# Nanobody substitutions against UPF0102 protein A2110_02410

A tyrosine on a strand of the bacterial UPF0102 protein A2110_02410 marked the site studied here, alongside a helix and its adjoining loops. All structures and binding effects described below were calculated, and none was measured.

Target sequence: MAKHNVTGAQGEEAAQQFLKRKRYRVLERNIRTRLAEIDLVCRSPRRDTLVFVEVRARTENNAGSPEESIGRAKRTRLVRAAEAYVALKNYTGMYRIDAVCIVFSPSGEILRINHYENITE

Starting nanobody: QVQLQESGGGLVQAGGSLRLSCAASGSTSRKRPNGWYRQAPGKLRELVAAIYYDGDIVYADSVKGRFTISRDNAKNTVYLQMNSLKAEDTAVYYCNAGLKISGLRWMYWGQGTQVTVSS

Backbone model:
């Protein structure tokens, strides 16, 4: 992971505040499963959907965008992690997997935040 | 939506075997059963075995070598062969299946079938 000037915690905190401003309710953070860590577990603004959020952050550079780091293998692992969580909690409602991608300046300013719904279609 | 019908549970002596079946009604392969879970009284539901749509199989460490999951896609049915049963395997066994529509997902469960292993 090329997060030289930004910690994972900084990216996750920025994603949380961004999602809270969009009226998501953050329920849990950094849930470890055997196959993958789930960065955020949220309730959608309408409270009818459990939303698992993968957070990807990069410092501005030429190494590529944070979106490019979410490939097919990672998406498969996220689906399986979400399934394990849903089963463990006996959750019976709707759920989906989203991504929040963040680019920071070298000084730590947020240059952009993008929220992608349903990254595992 | 999706209905799942488990069968094959019962009372069995330690060391014995049972074969569970889970048939899904209605839809075909995209709604196929996803796996087997179990829940003992006072415990959380835990994964026992799963087959994913790509054929990858996962087992809980506690059942590896004793249980075998398989799937008959033509019958839309998932099986769990349980050998060398132990008292610790006593639980209600549930099958599940995933449904995905436009990126939204649900997990459906059967009613459960009791497996009781006596010593």

Numbering runs sequentially along each chain, without an antibody scheme. At the start, the binder's CDR3 lay against target Met94, Tyr95 and Arg96. Its CDR2 residues Asp54 and Asp56 formed salt bridges with target Arg80, while its framework touched target Ala87, Leu88 and Asn90. Each candidate was built on the current lead and compared with it.

## 1. Y52N and G103P

Together, Y52N in CDR2 and G103P in CDR3 were predicted to diminish binding sharply. Binder Tyr52 had rested against target Arg80, and Gly103 had grazed target Tyr95, Arg96, Asn118 and Glu121. The candidate could not be placed reliably. Losing the aromatic ring, stiffening the loop with proline, or both may have been responsible. The starting design remained the current lead.

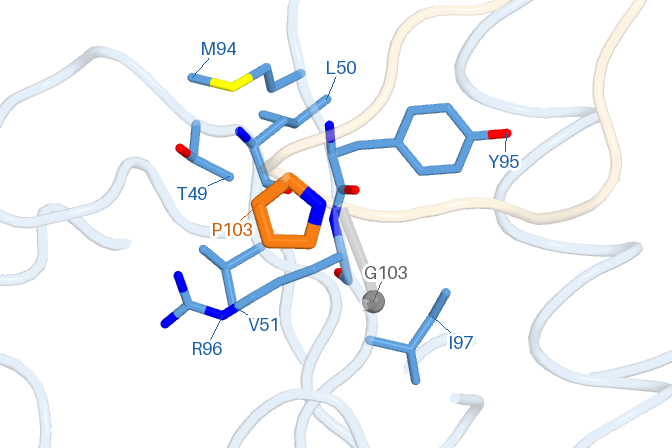
G103P is overlaid on the earlier pose near target Met94, Tyr95 and Arg96, with the old side chain gray, the new one orange and target residues blue. Each close-up shows one of several predicted models, with close polar atoms joined by dashes; the text goes by what most predictions agree on, which may be fewer bonds.

## 2. W106R

W106R in CDR3 brought a predicted gain. Tryptophan had packed against target Met94; arginine kept that contact and added a hydrogen bond to the backbone of target Thr92. Its long stem and polar tip probably suited a methionine beside an accessible loop backbone. Binder Leu47, Ile101 and Gly103 also gained contacts with target Leu35, Met94 and Asn118, respectively. This candidate became the current lead.

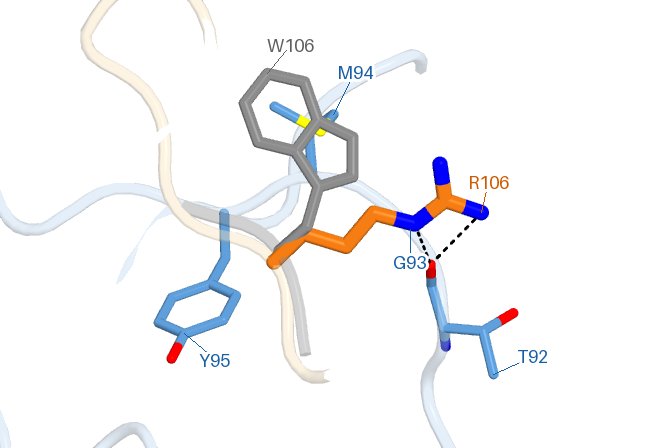
W106R is shown with target Thr92 and Met94.

## 3. V58E

With V58E in CDR2, the modelled interface deteriorated. Valine had only brushed target Leu35, whereas glutamate formed a salt bridge with target Arg34. Binder Pro33, Tyr52 and Asp54 gained packing, but binder Leu47 lost its contact with target Leu35. The contacts did not clearly explain the result, and valine was retained.

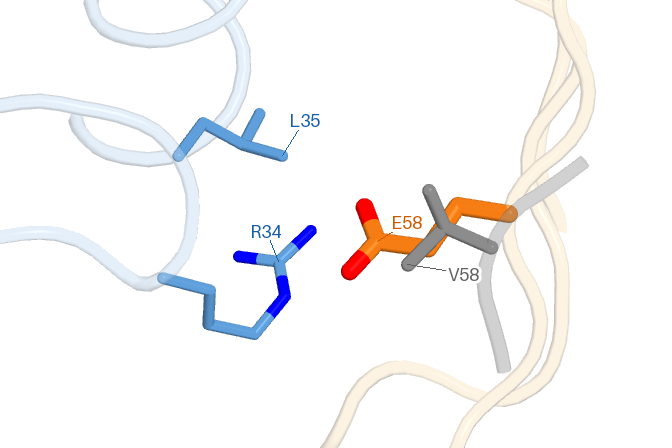
V58E is shown with target Arg34 and Leu35.

## 4. G98L

G98L in CDR3 left predicted binding about the same. Glycine had made no consistent contact, and leucine reached target Tyr95. Meanwhile, binder Leu47 and Ile101 lost their packing against target Leu35 and Met94, which may have offset the added hydrophobic contact. The substitution was not kept.

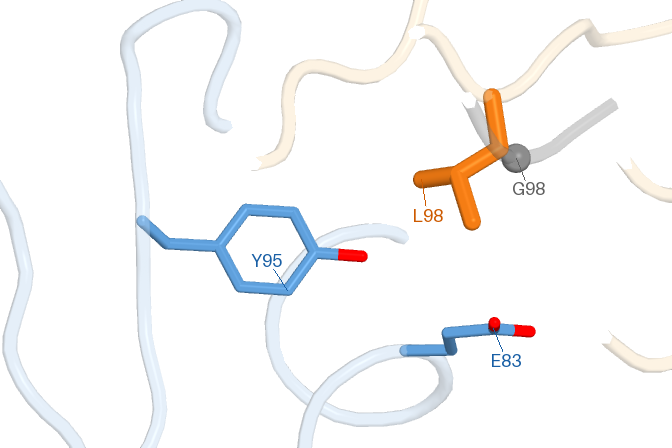
G98L is shown with target Glu83 and Tyr95.

## 5. L104D

A predicted loss followed L104D in CDR3. Leucine had lain against target Met94 and Arg96. Aspartate still touched Met94 and hydrogen-bonded to target Asn118, but lost Arg96 and formed no salt bridge with it. Binder Ile101 also left target Met94, and binder Arg105 lost its bond to the target Thr120 backbone. Leucine, which stayed, apparently covered these long side chains better than a short acid could.

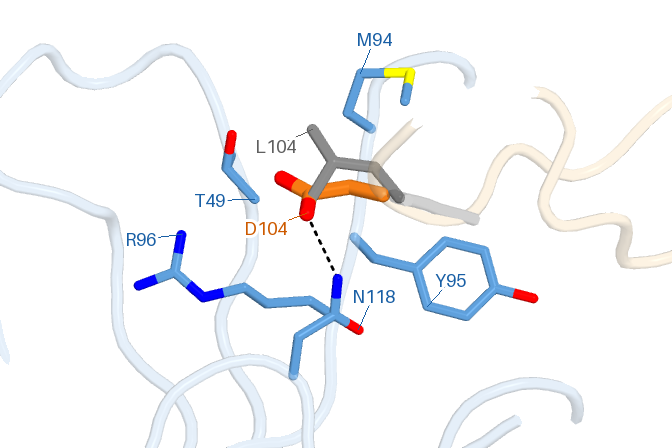
L104D is shown with target Met94, Arg96 and Asn118.

## 6. G103R

The modelled interface neither improved nor deteriorated appreciably with G103R in CDR3. Arginine preserved glycine's backbone hydrogen bond to target Asn118, and added packing and a salt bridge with target Glu121. A charge pair at the flexible end of a chain may barely repay the cost of ordering it and displacing water. Glycine remained.

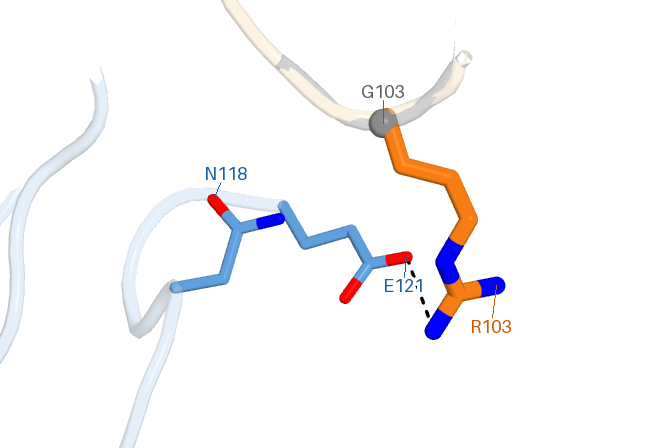
G103R is shown with target Asn118 and Glu121.

## 7. M107K

M107K in CDR3 was predicted to diminish binding. Both methionine and lysine packed against target Glu83 and Val86 on the helix, but lysine gained no salt bridge with the glutamate. Binder Leu47 also lost target Leu35. An unpaired charge beside valine was plausibly less favorable than neutral methionine, and the current lead was unchanged.

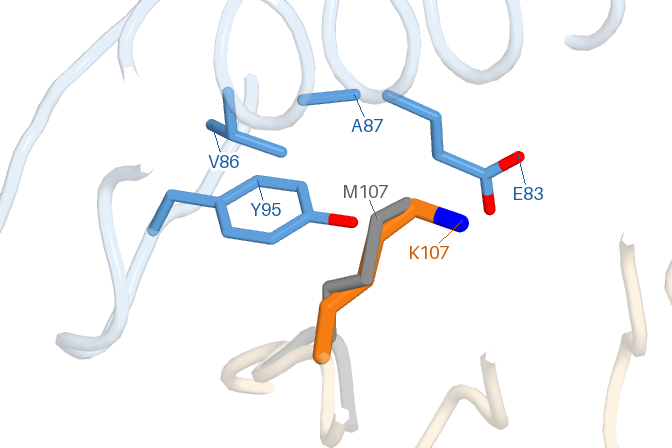
M107K is shown with target Glu83 and Val86.

## 8. Y52F and R105F

The modelled interface improved with Y52F in CDR2 and R105F in CDR3. Binder Phe52 kept tyrosine's contact with target Arg80 and extended to Glu83 and Ala84. Binder Phe105 preserved arginine's packing on target Val79 and Tyr95 and its backbone-to-backbone bond with Tyr95. It exchanged hydrogen bonds to target Thr120 for packing against that residue and target Ile97.

Elsewhere, binder Pro33 and Tyr53 engaged target Glu83, and binder Tyr37 reached target Leu88. Broader nonpolar coverage may have explained the predicted gain, although neither substitution could be credited alone. Both entered the current lead.

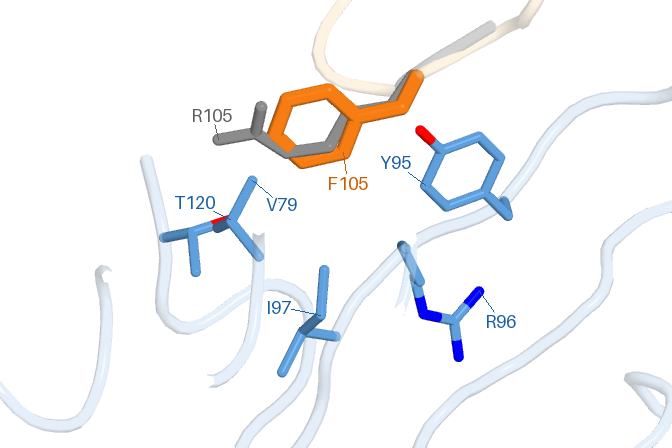
R105F is shown with target Val79, Tyr95, Ile97 and Thr120.

## 9. F52L and F105T

Combining F52L in CDR2 with F105T in CDR3 produced a large predicted loss. Leucine touched the same target residues as Phe52. Threonine kept the packing and backbone bond with target Tyr95 but lost Val79, Ile97 and Thr120. The pose shifted: binder Tyr37 and Arg45 lost their contacts around target Ala87 and Asn90, where binder Leu47 moved in. Threonine's short reach was a plausible cause, but the substitutions were not separated. Both were discarded.

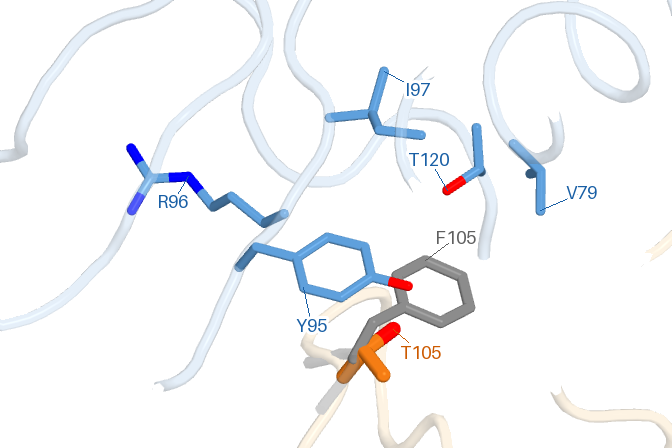
F105T is shown with target Val79, Tyr95, Ile97 and Thr120.

## 10. V58E

On the updated current lead, V58E in CDR2 was predicted to leave binding essentially unchanged. Valine had grazed target Arg34, Leu35 and Arg80; glutamate packed against Leu35 and again formed a salt bridge with Arg34. That charge pair brought no predicted gain in either background, perhaps because water competed for it. Valine stayed.

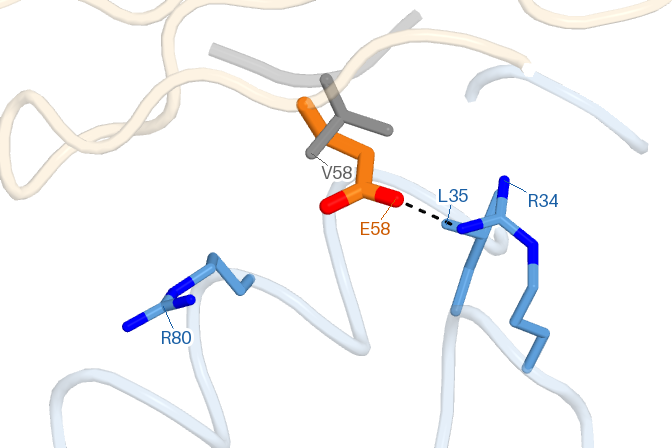
V58E is shown with target Arg34, Leu35 and Arg80.

## 11. L99Q

L99Q in CDR3 gave a predicted loss. Neither side chain touched the target consistently, but binder Phe105 lost its packing against target Ile97. Leucine may have supported the loop's shape from within the nanobody, an inference the contacts could not confirm. The substitution was dropped.

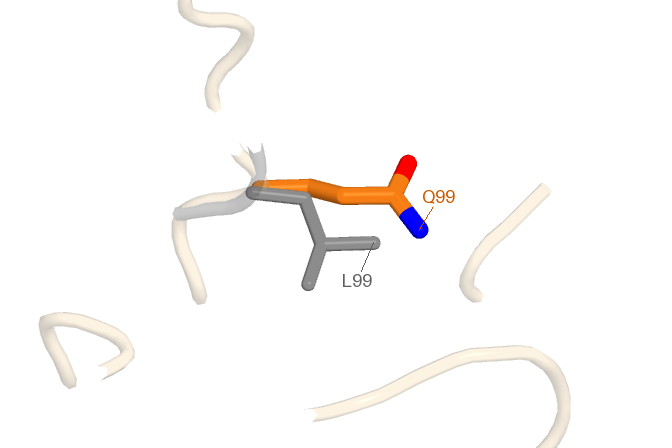
L99Q is shown with no target residue close enough to draw.

## 12. N96R

N96R, at the base of CDR3, was predicted to diminish binding greatly. Binder Asn96 had made only slight contact with target Ala87, and the arginine candidate had no dependable pose. A long, charged side chain may not have fitted beneath the helix, though no new contacts were available to check this. Asparagine was retained.

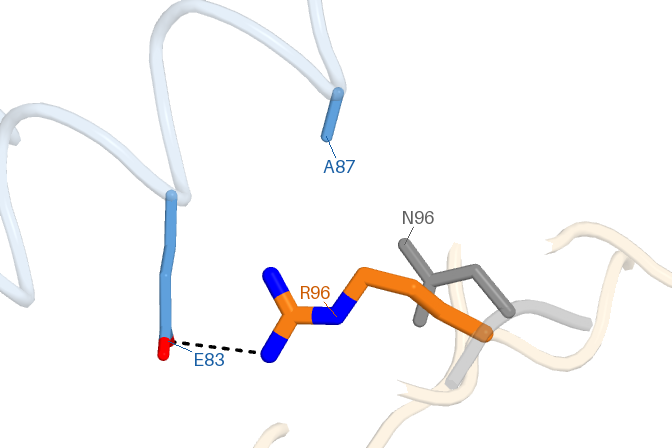
N96R is shown with target Glu83 and Ala87.

## 13. F105I

The modelled interface deteriorated markedly with F105I in CDR3. Isoleucine held the packing and backbone bond with target Tyr95 but gave up Val79, Ile97 and Thr120. Binder Tyr53 lost its bond to target Glu83, while binder Leu104 gained target Thr49. Hydrophobicity alone seemed insufficient: phenylalanine and arginine had both reached from the strand to the helix, whereas isoleucine and threonine had not. Phe105 stayed.

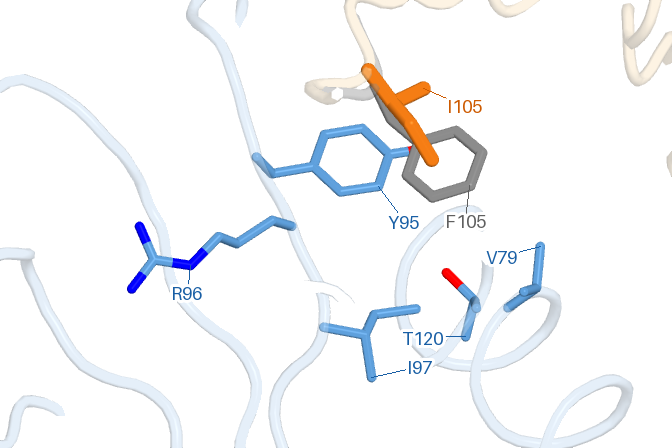
F105I is shown with target Val79, Tyr95, Ile97 and Thr120.

## 14. R106Y

R106Y in CDR3 led to a steep predicted loss. Tyrosine packed against target Met94 but lacked arginine's bond to the target Thr92 backbone. Neighboring contacts rearranged: binder Ser102 replaced Gly103 at target Asn118, binder Met107 left target Glu83 and bonded to the Gly93 backbone, and binder Trp109 gained target Asn90. Both aromatics seen at this position missed Thr92, suggesting that arginine's flexible reach mattered. Arginine was kept.

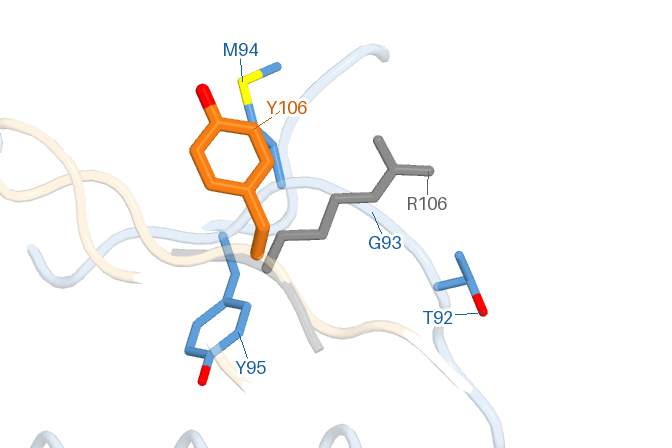
R106Y is shown with target Thr92, Gly93 and Met94.

## 15. F105V

F105V in CDR3 was predicted to diminish binding severely. Phenylalanine had spanned target Val79, Tyr95, Ile97 and Thr120, whereas the valine candidate yielded no trustworthy pose. Like threonine and isoleucine, valine branches close to the backbone and was probably too short to cover this patch. The current lead stood.

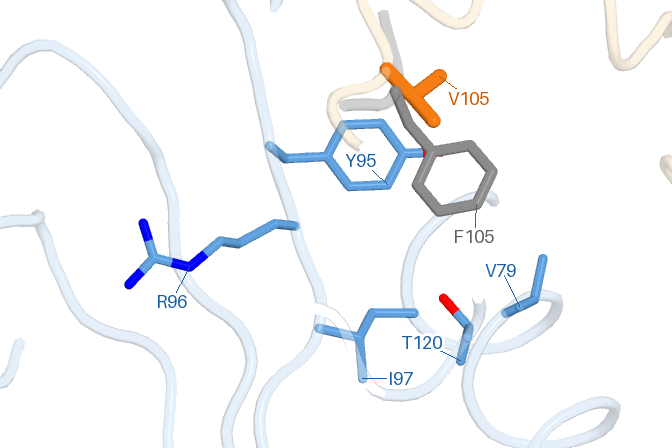
F105V is shown with target Val79, Tyr95, Ile97 and Thr120.

## 16. Y53S

Y53S in CDR2 was predicted to boost binding. Tyrosine had packed against target Val79 and hydrogen-bonded through its backbone to target Glu83. Serine gave up the packing, kept the backbone bond and added a side-chain bond to Glu83. A small hydroxyl group next to the backbone apparently suited the carboxylate better than a bulky ring. The substitution was carried forward.

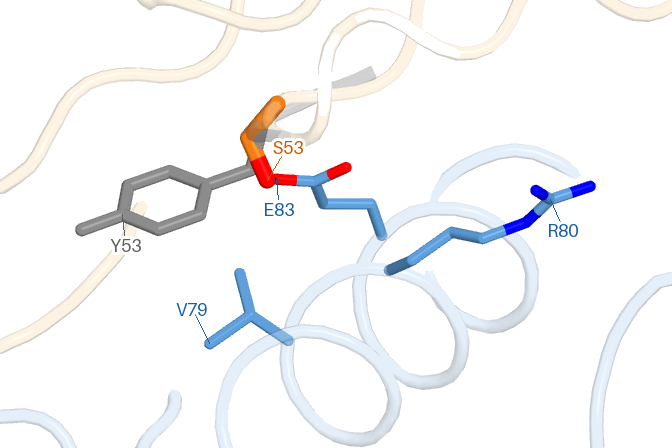
Y53S is shown with target Val79, Arg80 and Glu83.

## What the target wants

Candidate 16 was the best overall, combining Y52F, Y53S, R105F and W106R. Its interface was modelled with confidence and represented a large predicted gain over the start.

Final nanobody: QVQLQESGGGLVQAGGSLRLSCAASGSTSRKRPNGWYRQAPGKLRELVAAIFSDGDIVYADSVKGRFTISRDNAKNTVYLQMNSLKAEDTAVYYCNAGLKISGLFRMYWGQGTQVTVSS

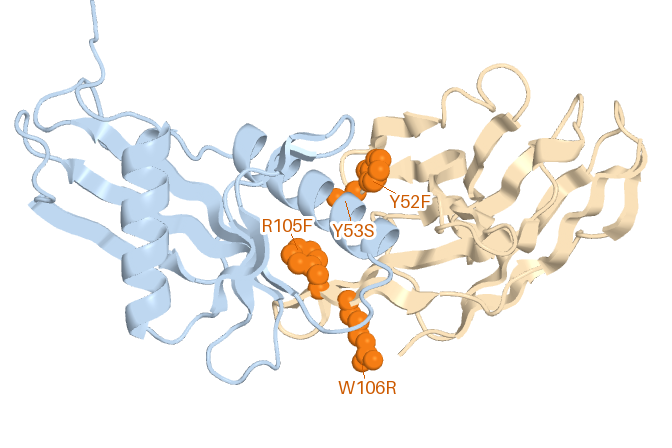
The final complex is shown with the target pale blue, the binder pale orange and the side chains changed from the start as orange spheres.

Along the target strand, the predictions favored a far-reaching side chain at binder position 105, with phenylalanine covering target Val79, Tyr95 and Thr120 while its backbone paired with Tyr95. Beside it, they favored nonpolar Leu104 over target Met94 and Arg96, and flexible Arg106 donating a hydrogen bond to the target Thr92 backbone.

Against the helix, they favored neutral Met107 at target Glu83 and Val86, and a small hydrogen-bond donor, Ser53, at Glu83. Binder Phe52 covered the same helix, although its contribution was never isolated. The binder's Asp54 and Asp56 salt bridges with target Arg80, and its framework contacts around target Ala87, were present in both starting and final designs but were not varied.

The predictions disfavored short, branched residues at binder position 105, aromatics at 106, aspartate at 104, lysine at 107, arginine at 96, glutamine at 99, and Y52N combined with G103P. Extra salt bridges to target Arg34 or Glu121 offered no predicted gain.